Mutating an antibody Fv against a bacterial winged helix domain

The target was a bacterial protein containing a winged helix-turn-helix domain, and the sequence used may cover only that domain. The site comprised its N-terminal tail, the helix that follows, and a nearby helix end and loop. Every structure and every effect on binding described here was computed, and none was measured.

Target sequence: MDLTYMEYELLRYFIEHQGRVWSREQLLAKVWGYDYFGGARTVDVHVRRLRAKLGGERASWITTVRSVGYRFG

Starting Fv: VH: QVQLQESGPGLVKPSETLSVTCTVSGGSISSLSVNWGWIRQPPGKGLEWIGSILLGGLIIYNPSLKSRVTISVDTSKNQFSLKLSSVTAADTAVYYCARIKSLSAGGSRRSSVLAIDHWGQGTLVTVSS VL: DIQMTQSPSTLSASVGDSVTITCRASQSVDSFLAWYQQKPGKAPKLLIYKASSLQSGVPSRFSGSGSGTEFTLTISSLQPDDFATYYCQQVYSLTLTFGQGTKLEIK

In silico complex, binder last:
């Protein structure tokens, strides 16, 4: 498994806030920072990569909440 | 203040398993805020990362060593351990345990970075007949 | 794996000199690069993280710069204590890799 730093930080943020639903915009601000000008697709790309790298049952730890965002647990 | 201490047999025969244990004091190895790692250095040569324990339990390995390496955690003793199987003379090295922590360089996680901010003193393991 | 290449491998200098050590990455590592100092028989010690941020307790004569694929460590006004081996390390990928080291020797 070959995590990047930002994938690690996204995972760490999720683990610190289990059960909470975050919009992509909220995750972008909290993990990438309020001064990051990349789009909310950055979050989607990182979640996809993180799921692929965690694999199997671990990938299901990150739940897509349709039309809202993401939750851990 | 966190301190790390490596221990284990200093001599291992070829084809056997090398084992080193890191004892941590001044902090918990099950903390989600820190990560732990193993690095080795053959005499007179450079540093090679072996593997890490991330986020209290996610273990990752150097792909070049993955088939021979196991890292394990004993939370009751506040220790983590390295086993390297089928050793040869090329595995002779000083083995270091390390704390890997996110260090801030700004106000966001994107402006931070992981770094090894504490190293153990190292233990030499020699592979010899 | 992201390969890190340091130059020079060995550098001779005198007390009071300024020296620069270069580290190149095989792909962009953004600013996710650390520098370590190692003296004989001792563990490495963190000098610089995030390419240019000085670790607590490290003298200001140490500085780092760069981003992407090329990074430098500069030591101004060398002191006797600075003669050691220096390693860069990328931390963009958590498959961590180090440069091969640069030995700074007294002339």

Numbering runs sequentially along each chain. Binder residues are marked VH or VL, and unmarked residues belong to the target. In the starting model, VL CDR3 lay along Asp2 to Tyr5, VH CDR2 covered a largely hydrophobic patch around Tyr8 and Ile15, and VH CDR3 stretched from Tyr5 and Glu9 to Trp32 and Asp35. Each trial was made on the template, the best design so far, and compared with it. Mutations were carried forward only when a variant became the new template.

In the first trial, following VH p.Ser112Ala + VH p.Val113Leu, the binder was predicted to bind far less tightly. Both original residues merely grazed Tyr5, and the variant could not be placed reliably. Such light contacts do not explain the loss, though these positions may help shape VH CDR3.

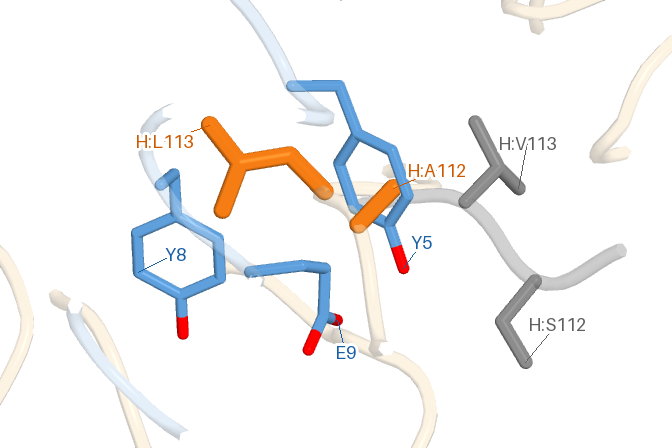
VH p.Ser112Ala + VH p.Val113Leu overlaid on the template pose near Tyr5 and Glu9, with old side chains gray, new ones orange and target residues blue. Throughout, dashed lines are the polar contacts of just the one model drawn; the description keeps to bonds found in a majority of the models.

Scoring VH p.Leu54Arg + VH p.Leu58Ile + VH p.Arg110Ile suggested much poorer binding, again without a trustworthy model. VH Arg110 had rested against Met6, Trp32 and Tyr36, bonded to the Trp32 backbone and paired with Asp35. Isoleucine cannot make those polar contacts, although charging VH position 54, near Leu3, or branching VH position 58, on Met1, could also have contributed.

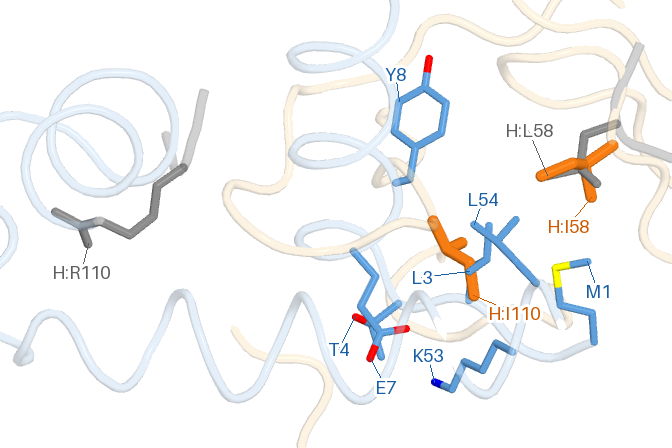
VH p.Arg110Ile + VH p.Leu58Ile overlaid on the template pose, with Met1, Leu3 and Tyr8.

Versus the template, VH p.Leu55Glu + VH p.Leu114Ile + VL p.Phe32Trp was predicted to bind far worse. No dependable placement emerged. VH Leu55 had nestled among Tyr8, Leu11, Arg12 and Ile15, where a carboxylate would probably be costly to bury. The other two mutations reshaped side chains lying against Tyr5, so the cause remained uncertain.

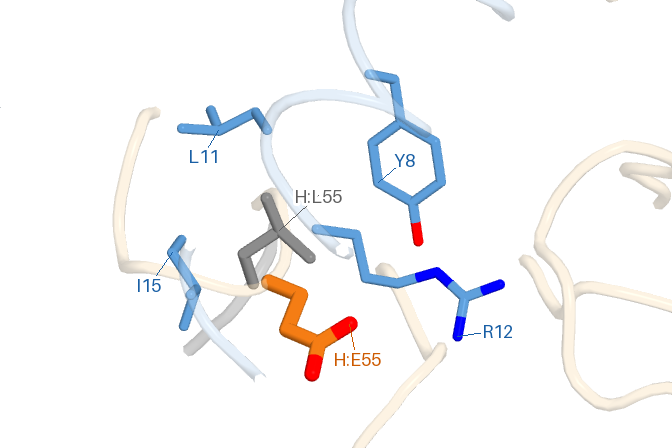
VH p.Leu55Glu overlaid on the template pose among Tyr8, Leu11, Arg12 and Ile15.

In the VH p.Asn35Val + VL p.Ser93Glu variant, the modelled interaction was weaker than in the template. Valine still touched Tyr8 but lacked the asparagine's hydrogen bond, while glutamate gave up the serine's bond to Asp2 and put a negative charge near that acid. Further away, VH Arg110 lost its hold on Met6 and Trp32.

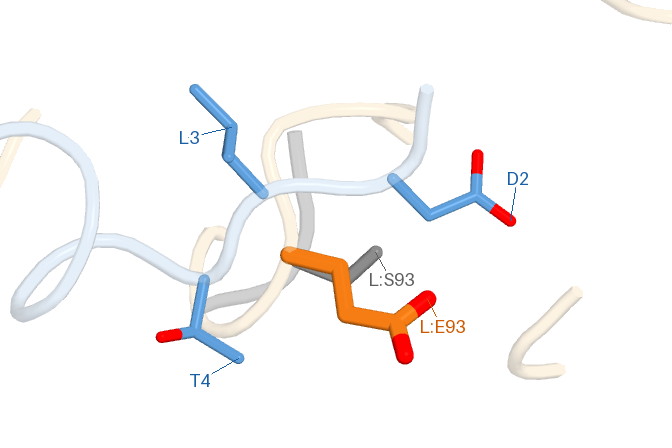
VL p.Ser93Glu beside Asp2, Leu3 and Thr4.

Following VH p.Ser102Arg + VH p.Val113Thr, the binder was expected to bind more tightly, and this became the template. VH Arg102 exchanged the serine's hydrogen bond with Tyr5 for a salt bridge to Glu9, and lay against Arg12 despite their like charges. VH Thr113 bonded to Tyr5 through its backbone, where valine had only brushed it. Either could have supplied the gain.

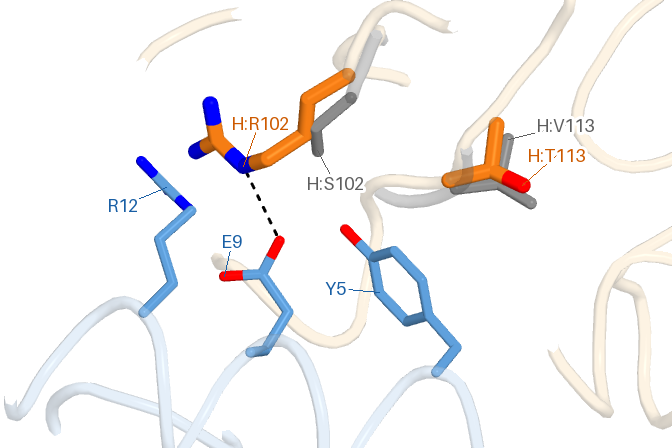
VH p.Ser102Arg + VH p.Val113Thr with Tyr5, Glu9 and Arg12.

Scoring VH p.Arg102Lys + VH p.Thr113Val pointed to poorer binding. Lysine preserved the salt bridge but lost the close fit against Glu9 and Arg12, and returning to valine removed the backbone bond to Tyr5. The charge pair alone was apparently not enough.

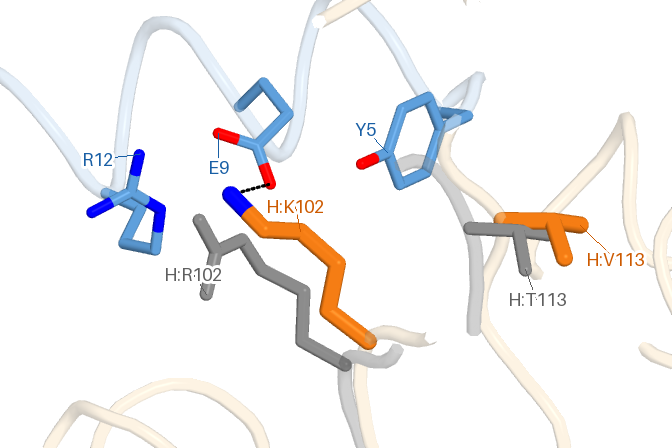
VH p.Arg102Lys + VH p.Thr113Val with Tyr5, Glu9 and Arg12.

Against the template, VH p.Leu114Trp + VL p.Phe32Leu bound far worse in the prediction. Both positions kept their contacts with Tyr5, and the tryptophan still met Tyr8 and added a hydrogen bond to Glu9. However, VH Asn35 no longer nestled against Tyr8, nor VH Arg102 against Arg12, so the indole may have crowded its neighbours.

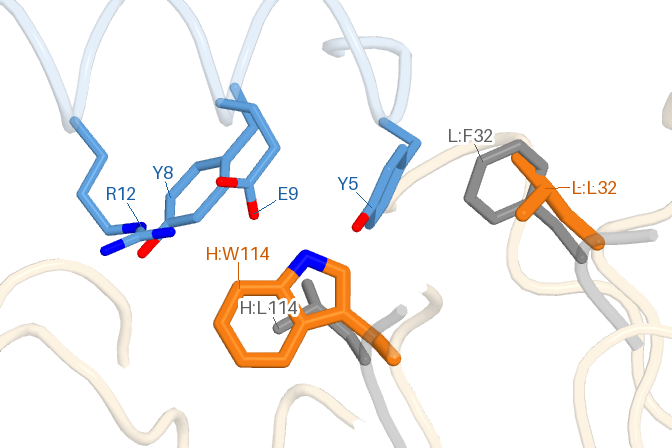
VH p.Leu114Trp + VL p.Phe32Leu with Tyr5, Tyr8, Glu9 and Arg12.

In the VH p.Arg102His + VH p.Arg109Gly variant, the computed interaction was about as strong as the template's, which was retained. Both salt bridges to Glu9 disappeared, but histidine hydrogen-bonded to Tyr5, Glu9 and Arg12, and glycine made a main-chain bond with Val31. These bonds, with less positive charge near Arg12, plausibly compensated.

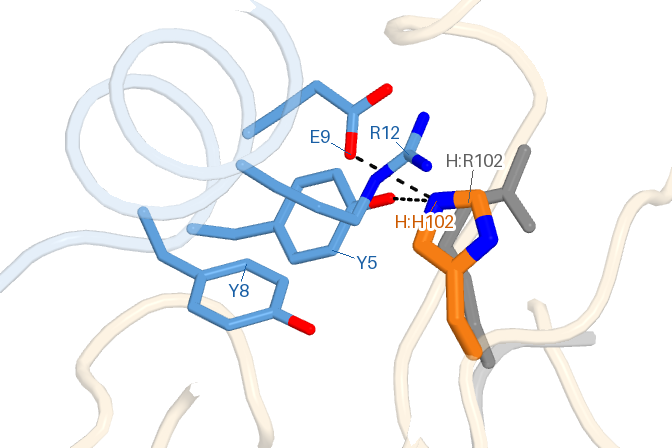
VH p.Arg102His among Tyr5, Tyr8, Glu9 and Arg12.

Following VH p.Leu54Phe + VL p.Ser93Ile, the binder was predicted to bind about as tightly as before, and neither mutation was kept. Phenylalanine settled against Tyr8, which leucine had only skimmed, and isoleucine lay on Asp2 and Thr4. The hydrogen bonds from VL Ser93 and VL Thr95 to Asp2 were lost, perhaps offsetting the added nonpolar contact.

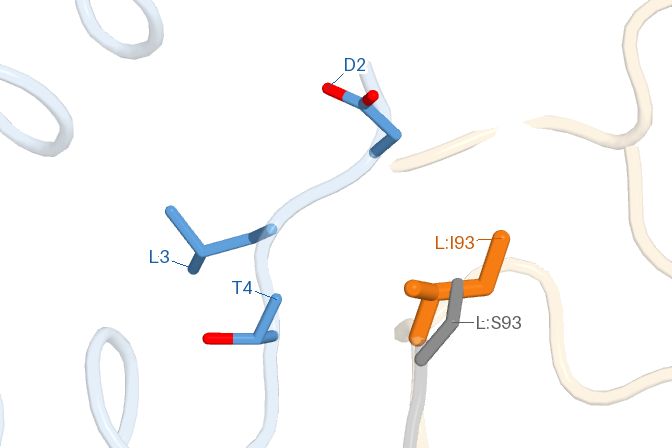
VL p.Ser93Ile beside Asp2, Leu3 and Thr4.

Scoring VH p.Leu55His + VH p.Leu114Ile indicated much poorer binding. Histidine made hydrogen bonds to Arg12 and, through its backbone, Tyr8, but gave up the leucine's contacts with Leu11 and Ile15. The Fv shifted, and both VH Ile114 and VH Asn35 came away from Tyr8. Polar bonds seemed a poor substitute for hydrophobic fit, although both polar replacements of VH Leu55 came with VH p.Leu114Ile, which might itself have been responsible.

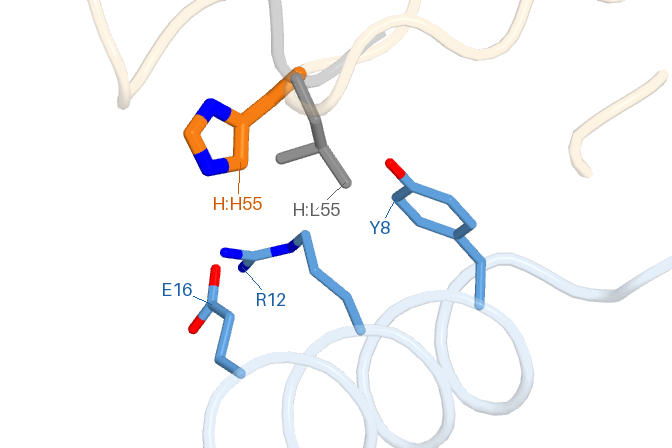
VH p.Leu55His with Tyr8, Arg12 and Glu16, the old binder overlaid on the new pose.

Relative to the template, VH p.Leu58Thr + VH p.Arg110Trp was expected to bind worse. Tryptophan still lay against Met6, Trp32 and Tyr36 and gained a main-chain bond with Val31, but lost the Asp35 salt bridge and the bond to the Trp32 backbone. The smaller threonine scarcely reached Met1. Covering the same surface probably did not replace the arginine's polar contacts, though the lost leucine may also have mattered.

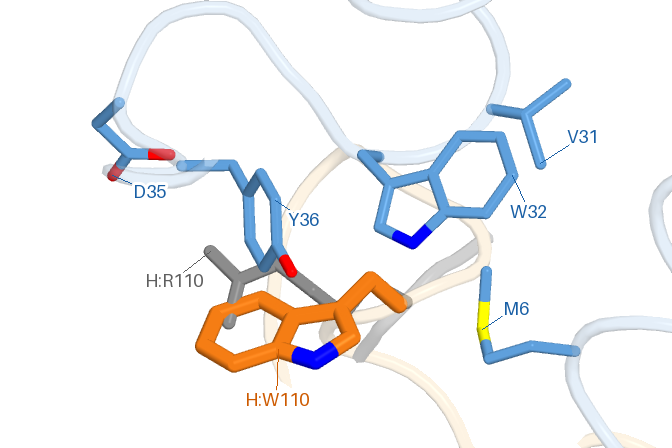
VH p.Arg110Trp with Met6, Val31, Trp32, Asp35 and Tyr36.

In the VH p.Gly56Met + VH p.Ser108Pro + VL p.Phe32Leu variant, the predicted interaction was stronger, making it the new template. Methionine reached Ile15 and Trp61 where glycine had made no lasting contact, and VH Leu58 now also met Leu54 and Arg58. Proline lost the serine's faint touch on Trp32 but may have stiffened the loop, while VL Leu32 stayed on Tyr5. The enlarged hydrophobic patch was a likely, though not isolated, cause. That VL Leu32 was tolerated here also cast suspicion on VH Trp114 in its earlier pairing.

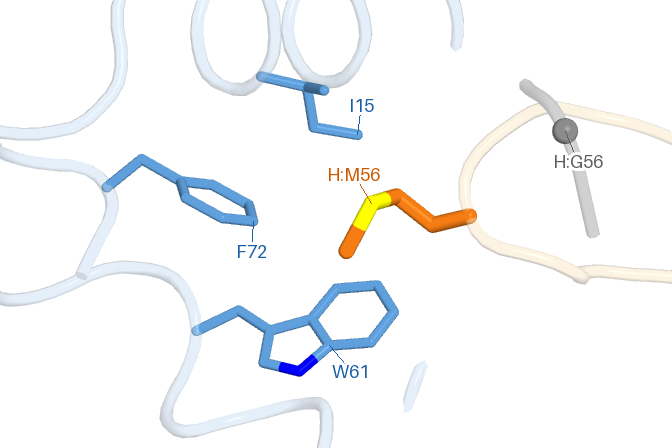
VH p.Gly56Met with Ile15, Trp61 and Phe72, the old binder overlaid on the new pose.

Following VH p.Leu58Ile + VH p.Arg102Lys, the binder was expected to bind about as tightly, so the template stood. Isoleucine kept Met1 and traded Leu54 and Arg58 for Trp61, while lysine this time reproduced all the arginine's contacts. This hinted that the earlier loss with lysine owed something to removing VH Thr113, though the template had since changed.

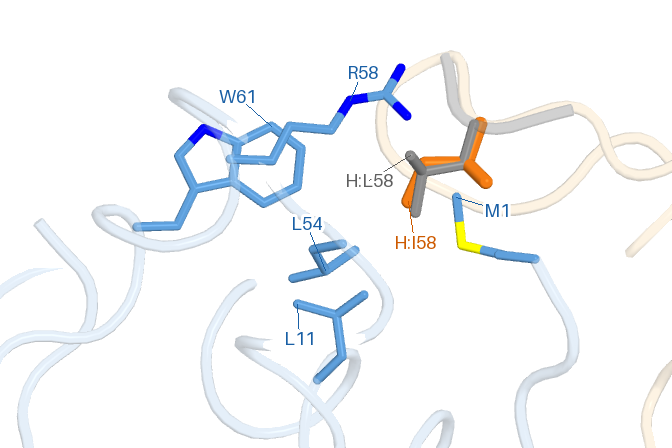
VH p.Leu58Ile among Met1, Leu11, Leu54, Arg58 and Trp61.

Scoring VH p.Arg109Ala + VL p.Thr95Leu suggested better binding, and the variant became the template. VH Arg109, by then paired with Asp35, gave way to an alanine that sat against Glu9 and bonded through its backbone to Tyr5 and Val31. As with glycine earlier, a small residue seemed to let the main chain approach. VL Leu95 replaced a hydrogen bond to Asp2 with side-chain packing, and VH Pro108 came to rest on Trp32. The two mutations were not tested separately.

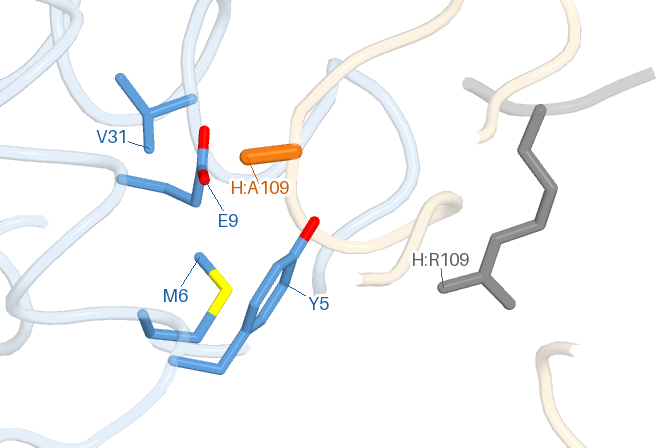
VH p.Arg109Ala with Tyr5, Met6, Glu9 and Val31, the old binder overlaid on the new pose.

Versus the template, VH p.Leu32Tyr + VH p.Leu54Lys was computed to bind far worse. Tyrosine made fuller contact with Ile15 and lysine still lay on Tyr8, but VH Leu55 lost its backbone bond to Tyr8 and VH Leu58 left Leu54 and Arg58. A charge at VH position 54, also present in the earlier arginine variant, may have unsettled VH CDR2, as might the bulkier tyrosine.

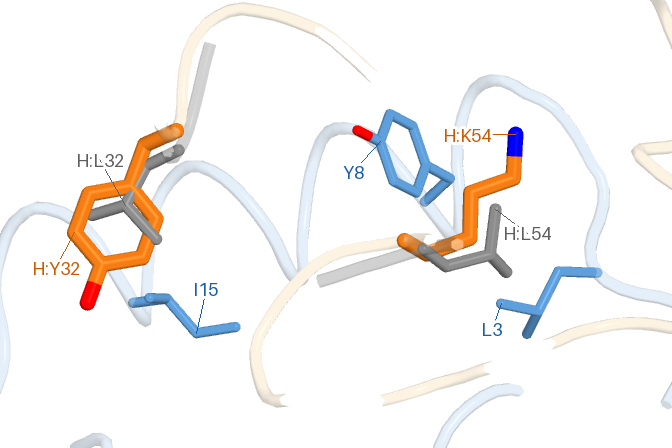
VH p.Leu32Tyr + VH p.Leu54Lys with Leu3, Tyr8 and Ile15.

In the VH p.Leu58Gly + VL p.Leu95Phe variant, the modelled interaction was much weaker. Glycine abandoned the leucine's contacts with Leu54, Arg58 and Trp61, while phenylalanine kept Asp2 and added Met1. The emptied hydrophobic contact was the more obvious explanation.

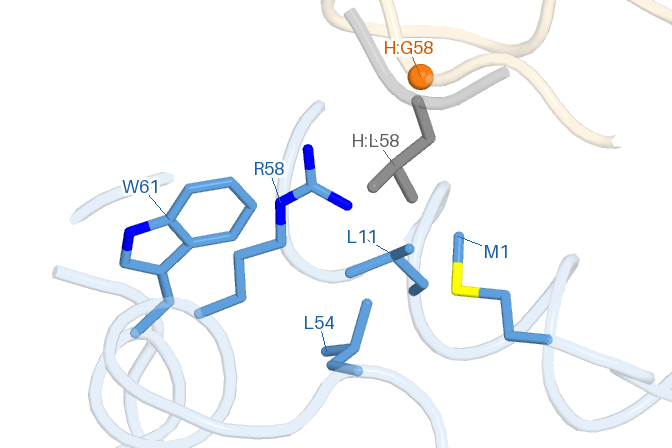
VH p.Leu58Gly with Met1, Leu11, Leu54, Arg58 and Trp61.

Following VH p.Pro108Leu + VL p.Leu94Phe + VL p.Leu95Ile, the binder was predicted to bind less tightly. VH Leu108 kept Gly33 but lost Trp32. VL Phe94 retained its hold on Leu3 and Tyr8 and added Thr4 and Tyr5, and VL Ile95 stayed on Asp2. The contacts gave no clear explanation, though removing proline may have loosened VH CDR3.

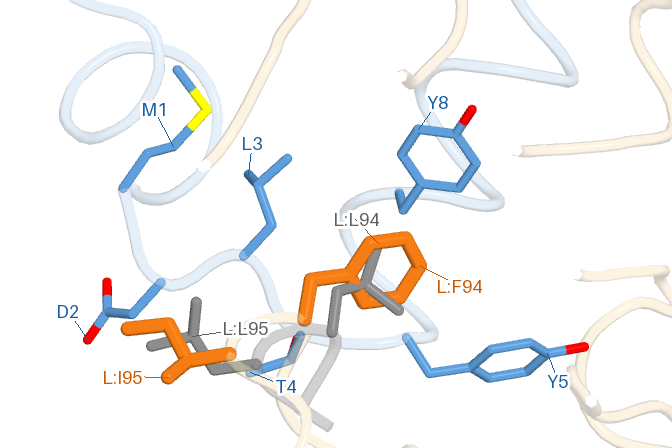
VL p.Leu94Phe + VL p.Leu95Ile along Met1 to Tyr5, with Tyr8.

The best design was therefore the template established by VH p.Arg109Ala + VL p.Thr95Leu, which also carried VH p.Gly56Met + VH p.Ser102Arg + VH p.Ser108Pro + VH p.Val113Thr + VL p.Phe32Leu. Its interface was modelled with confidence, and it was predicted to bind far better than the starting Fv.

Final Fv: VH: QVQLQESGPGLVKPSETLSVTCTVSGGSISSLSVNWGWIRQPPGKGLEWIGSILLMGLIIYNPSLKSRVTISVDTSKNQFSLKLSSVTAADTAVYYCARIKRLSAGGPARSSTLAIDHWGQGTLVTVSS VL: DIQMTQSPSTLSASVGDSVTITCRASQSVDSLLAWYQQKPGKAPKLLIYKASSLQSGVPSRFSGSGSGTEFTLTISSLQPDDFATYYCQQVYSLLLTFGQGTKLEIK

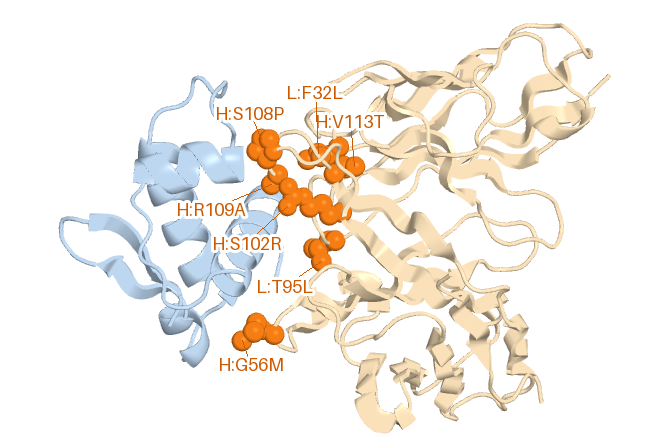
The final complex, with the target pale blue, the binder pale orange and side chains differing from the start as orange spheres.

Overall, the predictions favored a hydrophobic VH CDR2, with VH Leu54 and VH Leu55 on Tyr8, VH Met56 reaching Ile15, Trp61 and Phe72, and leucine or isoleucine at VH position 58. VH Asn35 supplied a hydrogen bond to Tyr8. In VH CDR3 they favored a basic or hydrogen-bonding residue at 102 facing Glu9, proline at 108, a small residue at 109, and arginine at 110 to span Met6, Trp32, Tyr36 and Asp35. Tyr5 was best served by backbone bonds from VH Ser112, VH Thr113 and VL Tyr92, flanked by VH Leu114 and VL Leu32, while VL Leu94 and VL Leu95 held the target's tail.

With the caveat that mutations always came in groups, the predictions argued against charged or polar side chains at VH 54 and 55, shrinking VH 58, removing the arginine at VH 110, bulk or branching at VH 114, and an acid beside Asp2.